An arginine on one of the target's helices marked the binding site, alongside a stretch of small and nonpolar residues and a glutamate on another helix. The target was a ribosomal protein eL8/eL30/eS12/Gadd45 domain-containing protein from Eubacteriales, and the binder was a nanobody. All structures were modeled, and every effect on binding was a prediction drawn from them, not a measurement.

Target sequence: MIKNKIYGLIGLARRAGKIAFGTESSIDTIKRKKAKLVIVAENCSDRTKKNFDLVCKEENVPIRVFGTIEELSDSIGQDNKAVIVIKDIGFSNEIIKKIDGGEIIG

Starting nanobody: QVQLQESGGGLVQPGGSLRLSCAASGDISSIDASGWYRQSPGKQRELVATILDSGNTYHVYSVKGRFTISRENAKNAWYLQMNSLKPEDTGVYYCHALRGDYGESWGQGTQVTVSS

Predicted structure:
């Protein structure tokens, strides 16, 4: 349920042209100060998680571990994408709120 | 299910204004984002503007500064104020709701024609 809300928002951000994905494009987006949130799949390699954690810390970009490679890739109409970058602050804040809130909202 | 109904389309001269309205009914508490898309002749339907549950808005570059999305929660409605209209804005405008179950709801569409 909450996963569907998060993936829906990611998909909408993709339609708005506010997503980068894949390792090289994601790092470039972060270093160019265009990244507002980085999402790393739970089932990607530890090396990938550590690499993006370091880059995001250095560049002061929020990072979250969420979802699987398959689920994230499906939400943006792609295959095999372990990392997604949200480039818009409005989408980013909404997504972070749902990830962190665990919305049992509940 | 969420049902959507547009109104406010029409024929207008370049430089004119229109205000589109979308009325929502049904399971409206399931809506995570409300928006407007348009389909120009010979093109695919494209996002124009969206307003998120938080109130944050996004407008595509081609309409930024000219179009404004707004929402009236008490009436379960959202609007697209379209100013400084251009012939390239001509198309069928659809209201859109993103539901929390990944589902999408669409209105039937309202024609906007910008012509001399």
């Amino acid at each position: 349920m909450i996963k569907n809300k998060i993936y829906g928002l990611i998909g909408l951000a993709r339609r708005a042209g506010k997503i980068a994905f894949g390792t090289e494009s994601s790092i470039d987006t972060i270093k160019r100060k265009k990244a507002k949130l980085v999402i790393v799949a739970e089932n990607c390699s530890d090396r990938t998680k550590k690499n993006f954690d370091l880059v995001c810390k250095e560049e002061n970009v929020p990072i979250r571990v969420f979802g699987t490679i398959e689920e994230l890739s499906d939400s943006i109409g792609q295959d095999n994408k372990a990392v997604i970058v949200i480039k818009d602050i409005g989408f980013s804040n909404e997504i972070i709120k749902k990830i962190d809130g665990g919305e049992i909202i509940g | 299910q969420v049902q959507l109904q547009e109104s406010g389309g029409g024929l207008v001269q370049p430089g004119g204004s229109l205000r589109l309205s979308c009325a929502a009914s049904g399971d409206i508490s399931s809506i995570d984002a409300s928006g407007w898309y348009r389909q120009s002749p010979g093109k695919q339907r494209e996002l124009v503007a969206t307003i998120l549950d938080s109130g944050n808005t996004y407008h595509v570059y081609s309409v930024k500064g000219r179009f404004t999305i707004s929402r009236e929660n008490a009436k379960n409605a959202w609007y697209l104020q379209m100013n400084s209209l251009k012939p390239e804005d001509t198309g069928v405008y659809y209201c859109h709701a993103l539901r929390g179950d990944y589902g999408e709801s669409w209105g039937q569409g309202t024609q906007v024609t910008v012509s001399s």

Numbering ran sequentially along each chain, not by an antibody scheme. Each step edited the template, meaning the best design up to that point.

## Step 1: D53S and E104D

In the nanobody, Asp53 of CDR2 lay near the like-charged target Glu94, and Glu104 of CDR3 formed a salt bridge with target Arg15. Upon D53S and E104D, the complex was predicted to form more readily, and this variant became the template. Ser53 hydrogen-bonded to Glu94 and Asp104 kept the bridge, although binder Tyr102 left target Tyr7 and Gly8. Relief of charge repulsion probably helped, but neither edit was tested alone.

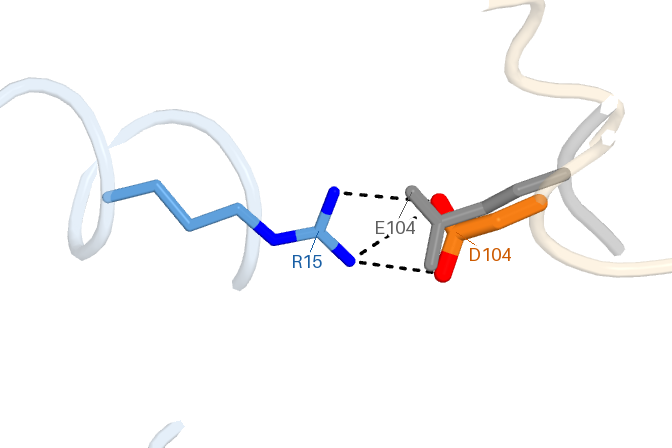
E104D beside target Arg15, with the old side chain gray, the new one orange and target residues blue. Throughout, dashed lines are the polar contacts of just the one model drawn; the text goes by what most predictions agree on, which may be fewer bonds.

## Step 2: D32P and H96V

Binder Asp32 in CDR1 formed a salt bridge with target Lys5, while His96 in CDR3 grazed target Arg15. Predicted binding strength for the D32P/H96V variant was far lower than for the template. No reliable pose emerged. Proline could not supply the bridge and may also have distorted the loop.

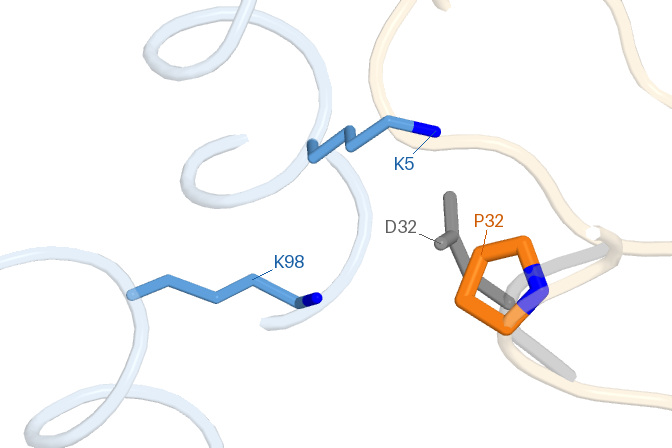
D32P overlaid on the template's pose, with target Lys5 and Lys98.

## Step 3: L98Y and D104W

In CDR3, Leu98 rested against target Gly8 and Leu12, and Asp104 paired with target Arg15. With L98Y and D104W in place, binding was expected to be much weaker. The binder could not be placed with confidence. Two large aromatic side chains may have crowded the helix, and tryptophan offered no counter-charge for the arginine.

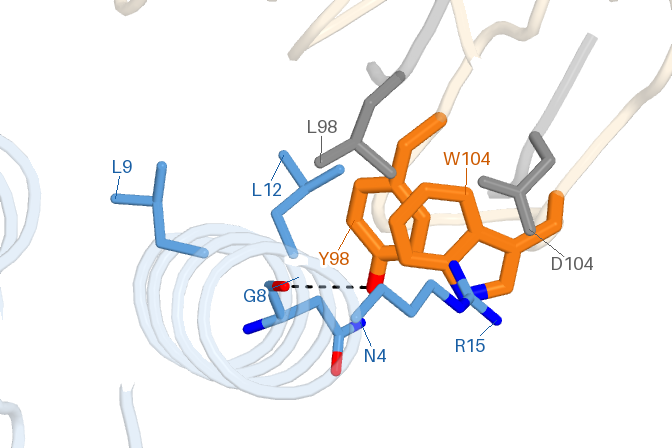
L98Y and D104W with target Gly8, Leu9, Leu12 and Arg15.

## Step 4: H96Q and D104R

Binder His96 and Asp104 both faced target Arg15, the first marginally and the second through its salt bridge. Upon H96Q and D104R, the modeled complex formed far less readily. Gln96 made no lasting contact, and Arg104 lay against Arg15, positive beside positive. That repulsion was the likeliest cause, and a new bridge from binder Asp32 to target Lys98 did not compensate.

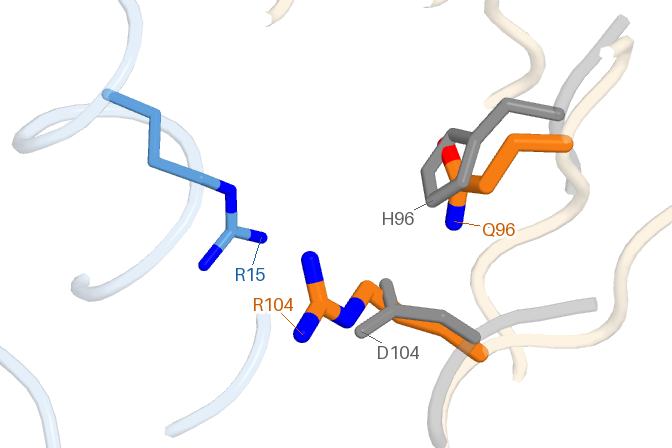
D104R and H96Q near target Arg15.

## Step 5: A33L and S53T

Ala33 in CDR1 only brushed target Leu12, while Ser53 in CDR2 hydrogen-bonded to target Glu94. Computed binding strength for the A33L/S53T variant fell far below the template's. The model gave no dependable arrangement. Both edits added bulk, so crowding was possible, but no contacts were available to confirm it.

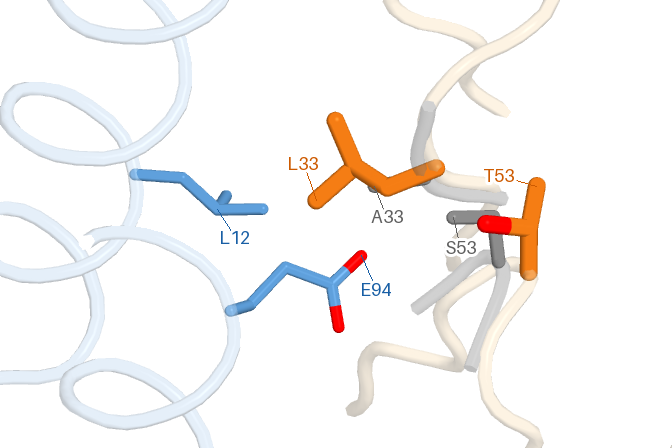
A33L and S53T overlaid on the template's pose, with target Leu12 and Glu94.

## Step 6: G100T and D104N

In CDR3, Gly100 lightly touched target Asn4 and Lys5, and Asp104 bridged to target Arg15. With G100T and D104N in place, predicted binding was much weaker, and the pose was uncertain. Asparagine kept roughly the shape of aspartate without its charge, which again pointed to the salt bridge. Threonine may also have restricted a backbone conformation that glycine allowed.

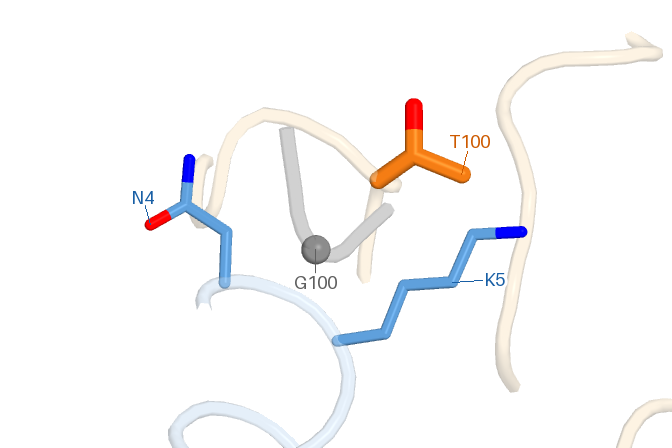
G100T with target Asn4 and Lys5.

## Step 7: L52F and D101R

Leu52 in CDR2 packed against target Phe91 and Glu94, and Asp101 in CDR3 against target Met1. Upon L52F and D101R, the complex was predicted to form far more readily, and the variant became the template.

Phe52 kept both contacts and also reached target Leu9 and Gly90. Arg101 lay against target Tyr7 and made a backbone-to-backbone hydrogen bond with target Asn4. Elsewhere, binder Leu47 gained contact with target Leu12, Ser53 a hydrogen bond to target Lys98, and Ser54 contact with target Lys97. The larger ring plausibly filled the nonpolar patch between the helices better, although the two edits' contributions were not separated.

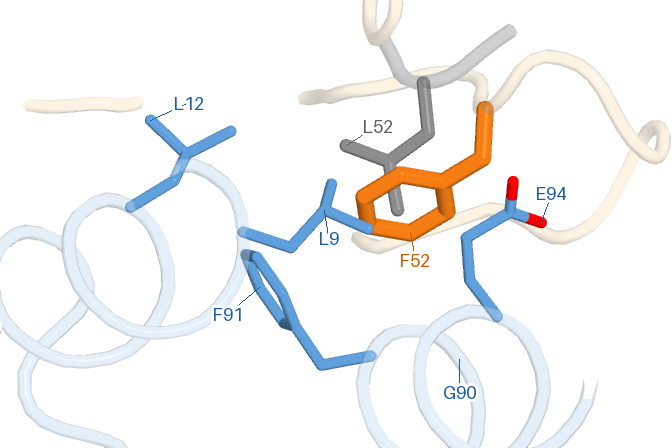
L52F among target Leu9, Leu12, Gly90, Phe91 and Glu94.

## Step 8: S54L and Y58V

In CDR2, Ser54 hydrogen-bonded to target Glu94 and touched Lys97, while Tyr58 covered target Ala16, Lys18, Asp88 and Phe91. Binding strength for the S54L/Y58V variant was modeled as far lower than for the template. Leu54 still bonded to Glu94 through backbone, but Val58 reached only Asp88, Gly90 and Phe91. Framework Tyr37 also lost its hydrogen bond to target Arg15. Valine was probably too short to span the surface that tyrosine had covered.

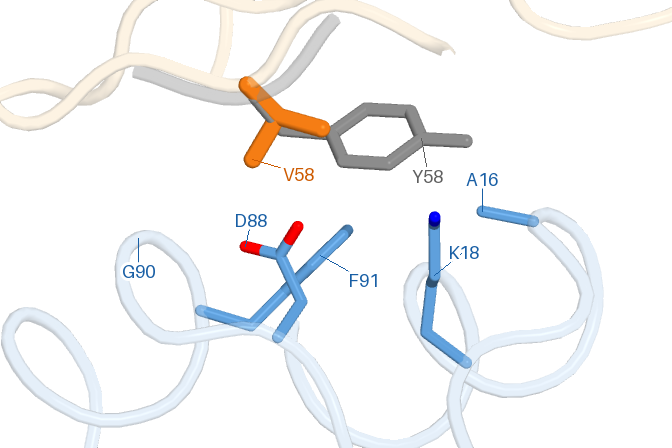
Y58V with target Ala16, Lys18, Asp88, Gly90 and Phe91.

## Step 9: N56I and Y102H

Asn56 in CDR2 sat against target Gly90, and Tyr102 in CDR3 had no consistent partner. With N56I and Y102H in place, expected binding was about the same, and the template was retained. Ile56 additionally reached target Asn93 and Lys97, and His102 grazed target Asp74, while binder Phe52 lost Gly90. The added contacts may have been too peripheral to matter.

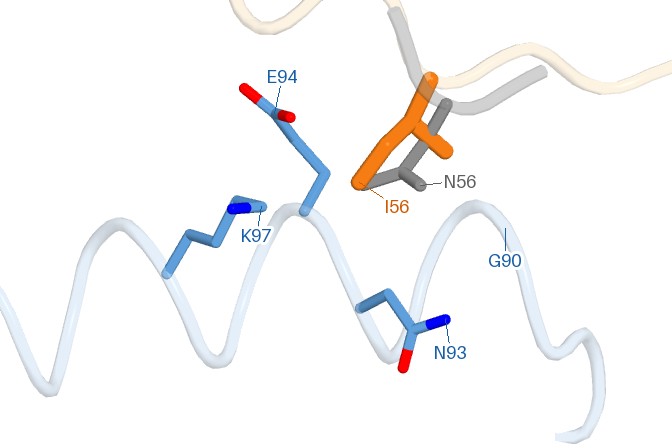
N56I with target Gly90, Asn93, Glu94 and Lys97.

## Step 10: F52R and S53T

Binder Phe52 lay on target Leu9, Gly90, Phe91 and Glu94, and Ser53 hydrogen-bonded to target Glu94 and Lys98. Upon F52R and S53T, the complex was computed to form far less readily. No trustworthy pose was found. Arginine probably suited the largely nonpolar patch poorly, but S53T had also accompanied the large drop in step 5 and could have contributed.

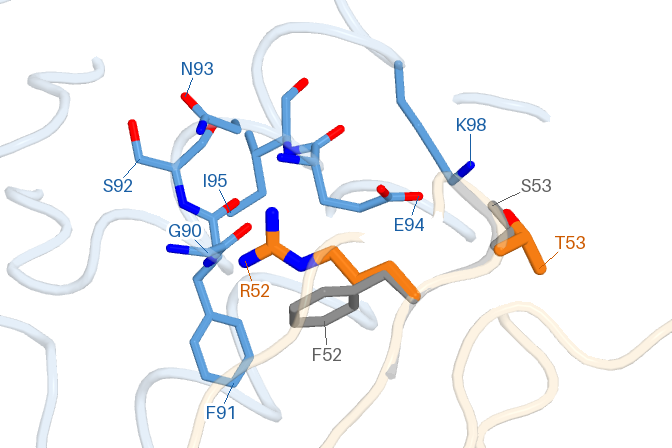
F52R and S53T overlaid on the template's pose, with target Gly90, Phe91, Glu94 and Lys98.

## Step 11: L98A and D104L

Binder Leu98 contacted target Gly8, Leu9 and Leu12, and Asp104 paired with target Arg15. Predicted binding strength for the L98A/D104L variant was far below the template's. Its placement was unresolved. Alanine presumably left a gap over the helix, while leucine deprived Arg15 of its acidic partner.

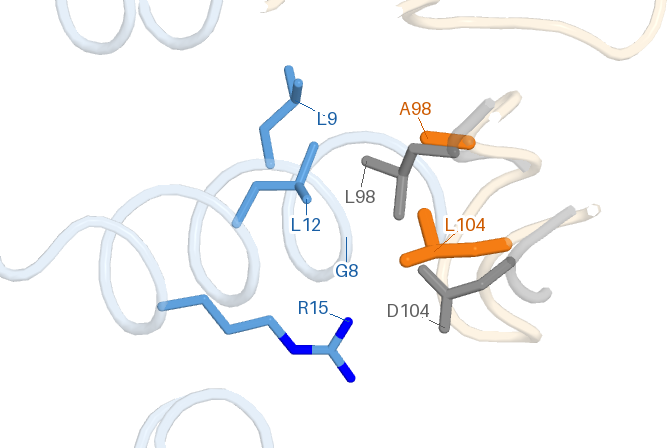
L98A and D104L with target Gly8, Leu9, Leu12 and Arg15.

## Step 12: H96D and Y102T

Binder His96 skimmed target Leu12 and Arg15, while Tyr102 made no stable contact. With H96D and Y102T in place, modeled binding was weaker than for the template. Asp96 only grazed Arg15, forming no salt bridge, and Thr102 found no partner. In CDR2, Ser54 lost target Lys97 and Asn56 lost target Gly90, although binder Tyr37 and Thr50 gained packing. These mixed changes did not clearly explain the decline.

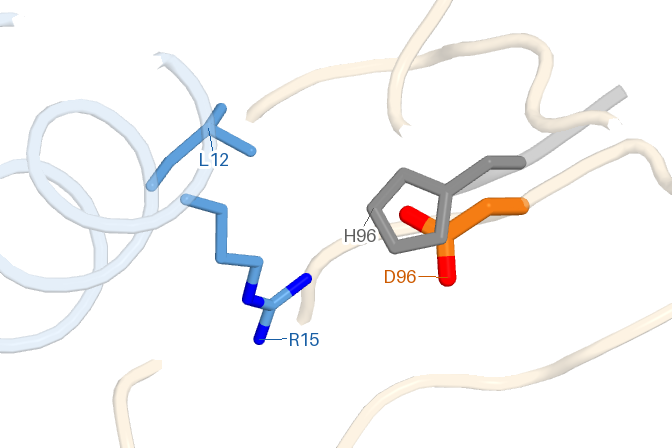
H96D with target Leu12 and Arg15.

## Step 13: S54W and R101S

Binder Ser54 engaged target Glu94 and Lys97, and Arg101 engaged target Asn4 and Tyr7. Upon S54W and R101S, the complex was expected to form far less readily. The binder took no well-defined position. Tryptophan removed the serine hydroxyl and may have been too bulky beside Glu94, while the effect of shortening residue 101 could not be separated.

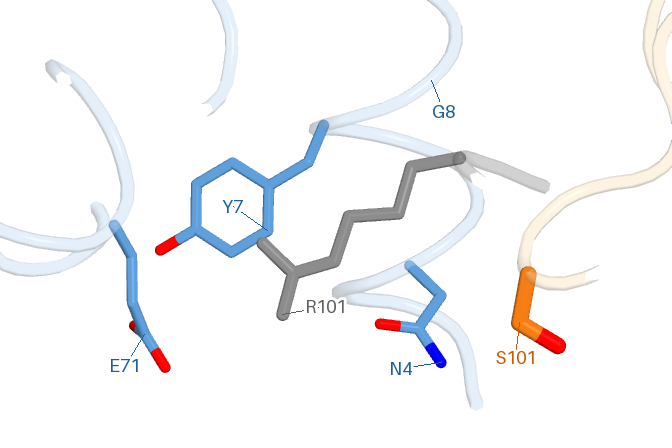
R101S overlaid on the template's pose, with target Asn4, Tyr7, Gly8 and Glu71.

## Step 14: N56Q and R101N

Binder Asn56 touched target Gly90, while Arg101 packed against target Tyr7 and shared a backbone hydrogen bond with Asn4. Computed binding strength for the N56Q/R101N variant was about level with the template, which was kept. Gln56 hydrogen-bonded to target Asn93, and Asn101 retained only a faint contact with Asn4. Either the new bond offset the lost contacts or Arg101 contributed little, which would favor Phe52 as the source of the gain in step 7.

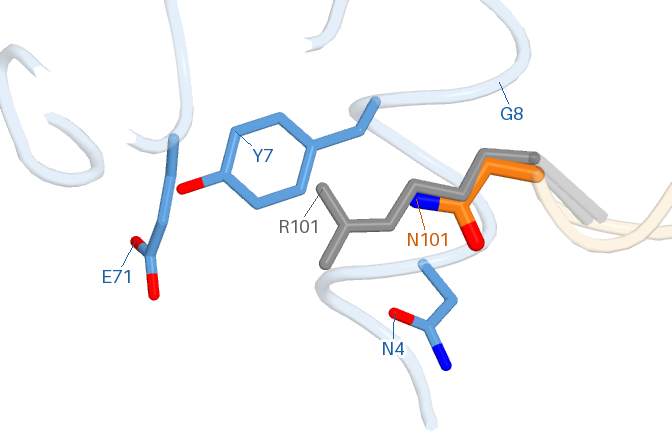
R101N with target Asn4, Tyr7, Gly8 and Glu71.

## Step 15: S54N and Y58R

Binder Ser54 hydrogen-bonded to target Glu94, and Tyr58 spread across target Ala16, Lys18, Asp88 and Phe91. With S54N and Y58R in place, predicted binding was much weaker, and no credible pose resulted. As in step 8, removal of the aromatic ring was a plausible cause, but both variants had also replaced Ser54.

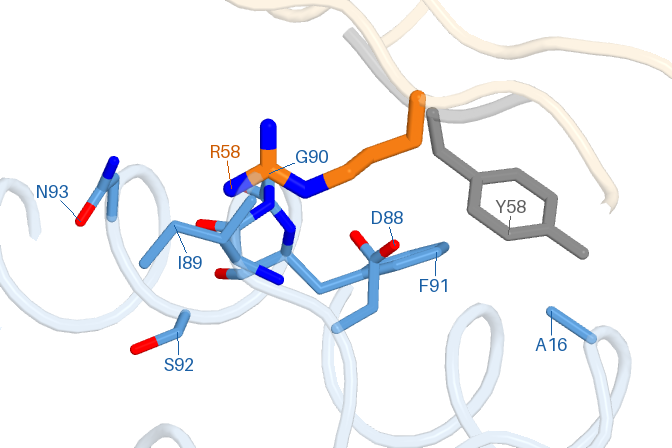
Y58R overlaid on the template's pose, with target Ala16, Asp88, Gly90 and Phe91.

## Step 16: N56K and R101G

Binder Asn56 rested on target Gly90, and Arg101 met target Asn4 and Tyr7. Upon N56K and R101G, the modeled complex formed far less readily. Lys56 made only glancing contact with target Glu94, as did Gly101 with Asn4. Binder Ser53 lost its hydrogen bond to Glu94, Phe52 lost Gly90, and Leu47 lost target Leu12. Since both positions had accepted other residues, lysine may specifically have disturbed CDR2, or glycine may have loosened CDR3.

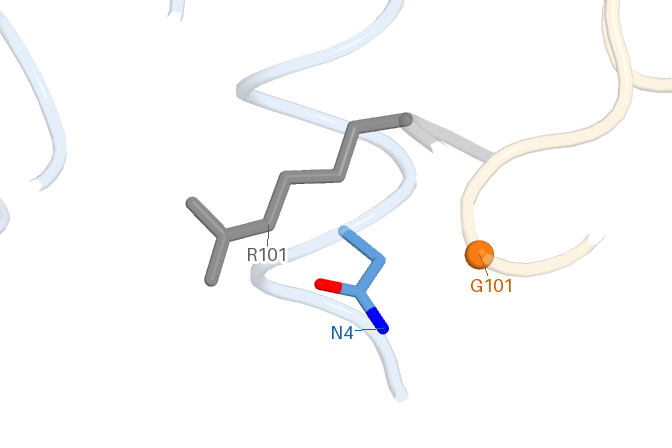
R101G near target Asn4, with the earlier binder overlaid on the new pose.

## Step 17: S54N and G100Q

Binder Ser54 contacted target Glu94 and Lys97, and Gly100 lay just within reach of target Asn4 and Gly8. Binding strength for the S54N/G100Q variant was predicted to be far lower than for the template. The model settled on no convincing complex. Both positions may have needed small residues, since every enlargement of either accompanied a large drop, though always with a second edit.

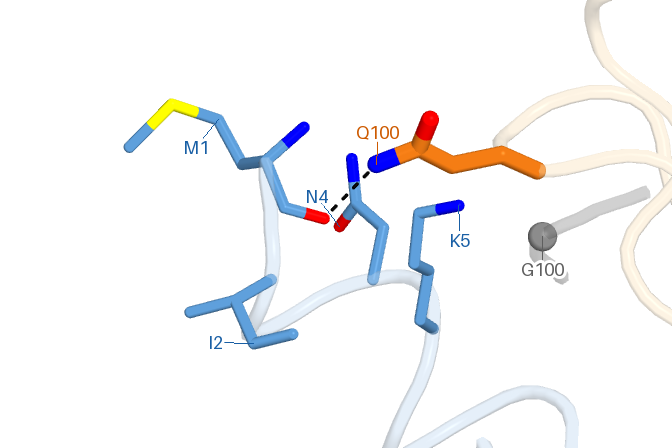
G100Q with target Met1, Ile2, Asn4 and Lys5.

## Final design and site preferences

The best design came from step 7 and carried L52F, D53S, D101R and E104D. It had a confidently modeled interface and was predicted to bind far more strongly than the starting nanobody.

Final nanobody: QVQLQESGGGLVQPGGSLRLSCAASGDISSIDASGWYRQSPGKQRELVATIFSSGNTYHVYSVKGRFTISRENAKNAWYLQMNSLKPEDTGVYYCHALRGRYGDSWGQGTQVTVSS

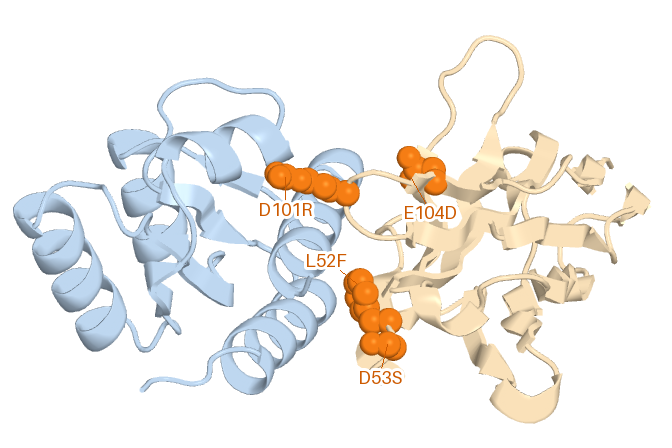
The final complex, with the target pale blue, the binder pale orange and side chains that differ from the start as orange spheres.

Because edits came in pairs, each preference was an inference. The predictions favored an acidic residue at binder position 104 to pair with target Arg15, which framework Tyr37 also hydrogen-bonded. Over the nonpolar surface, they favored Phe52 against target Leu9 and Phe91, a medium-sized Leu98 against target Gly8 and Leu12, and an aromatic Tyr58 spanning target Ala16 to Phe91. Small hydroxyl-bearing serines at binder positions 53 and 54 suited target Glu94, and binder Asp32 complemented target Lys5. Binder positions 56, 101 and 102 accepted some substitutions with little predicted change.

The predictions disfavored a neutral or positive residue at binder position 104, a charge at 52, an acid or threonine at 53, a much larger or smaller residue at 98, loss of the ring at 58, and added bulk at 54 or 100.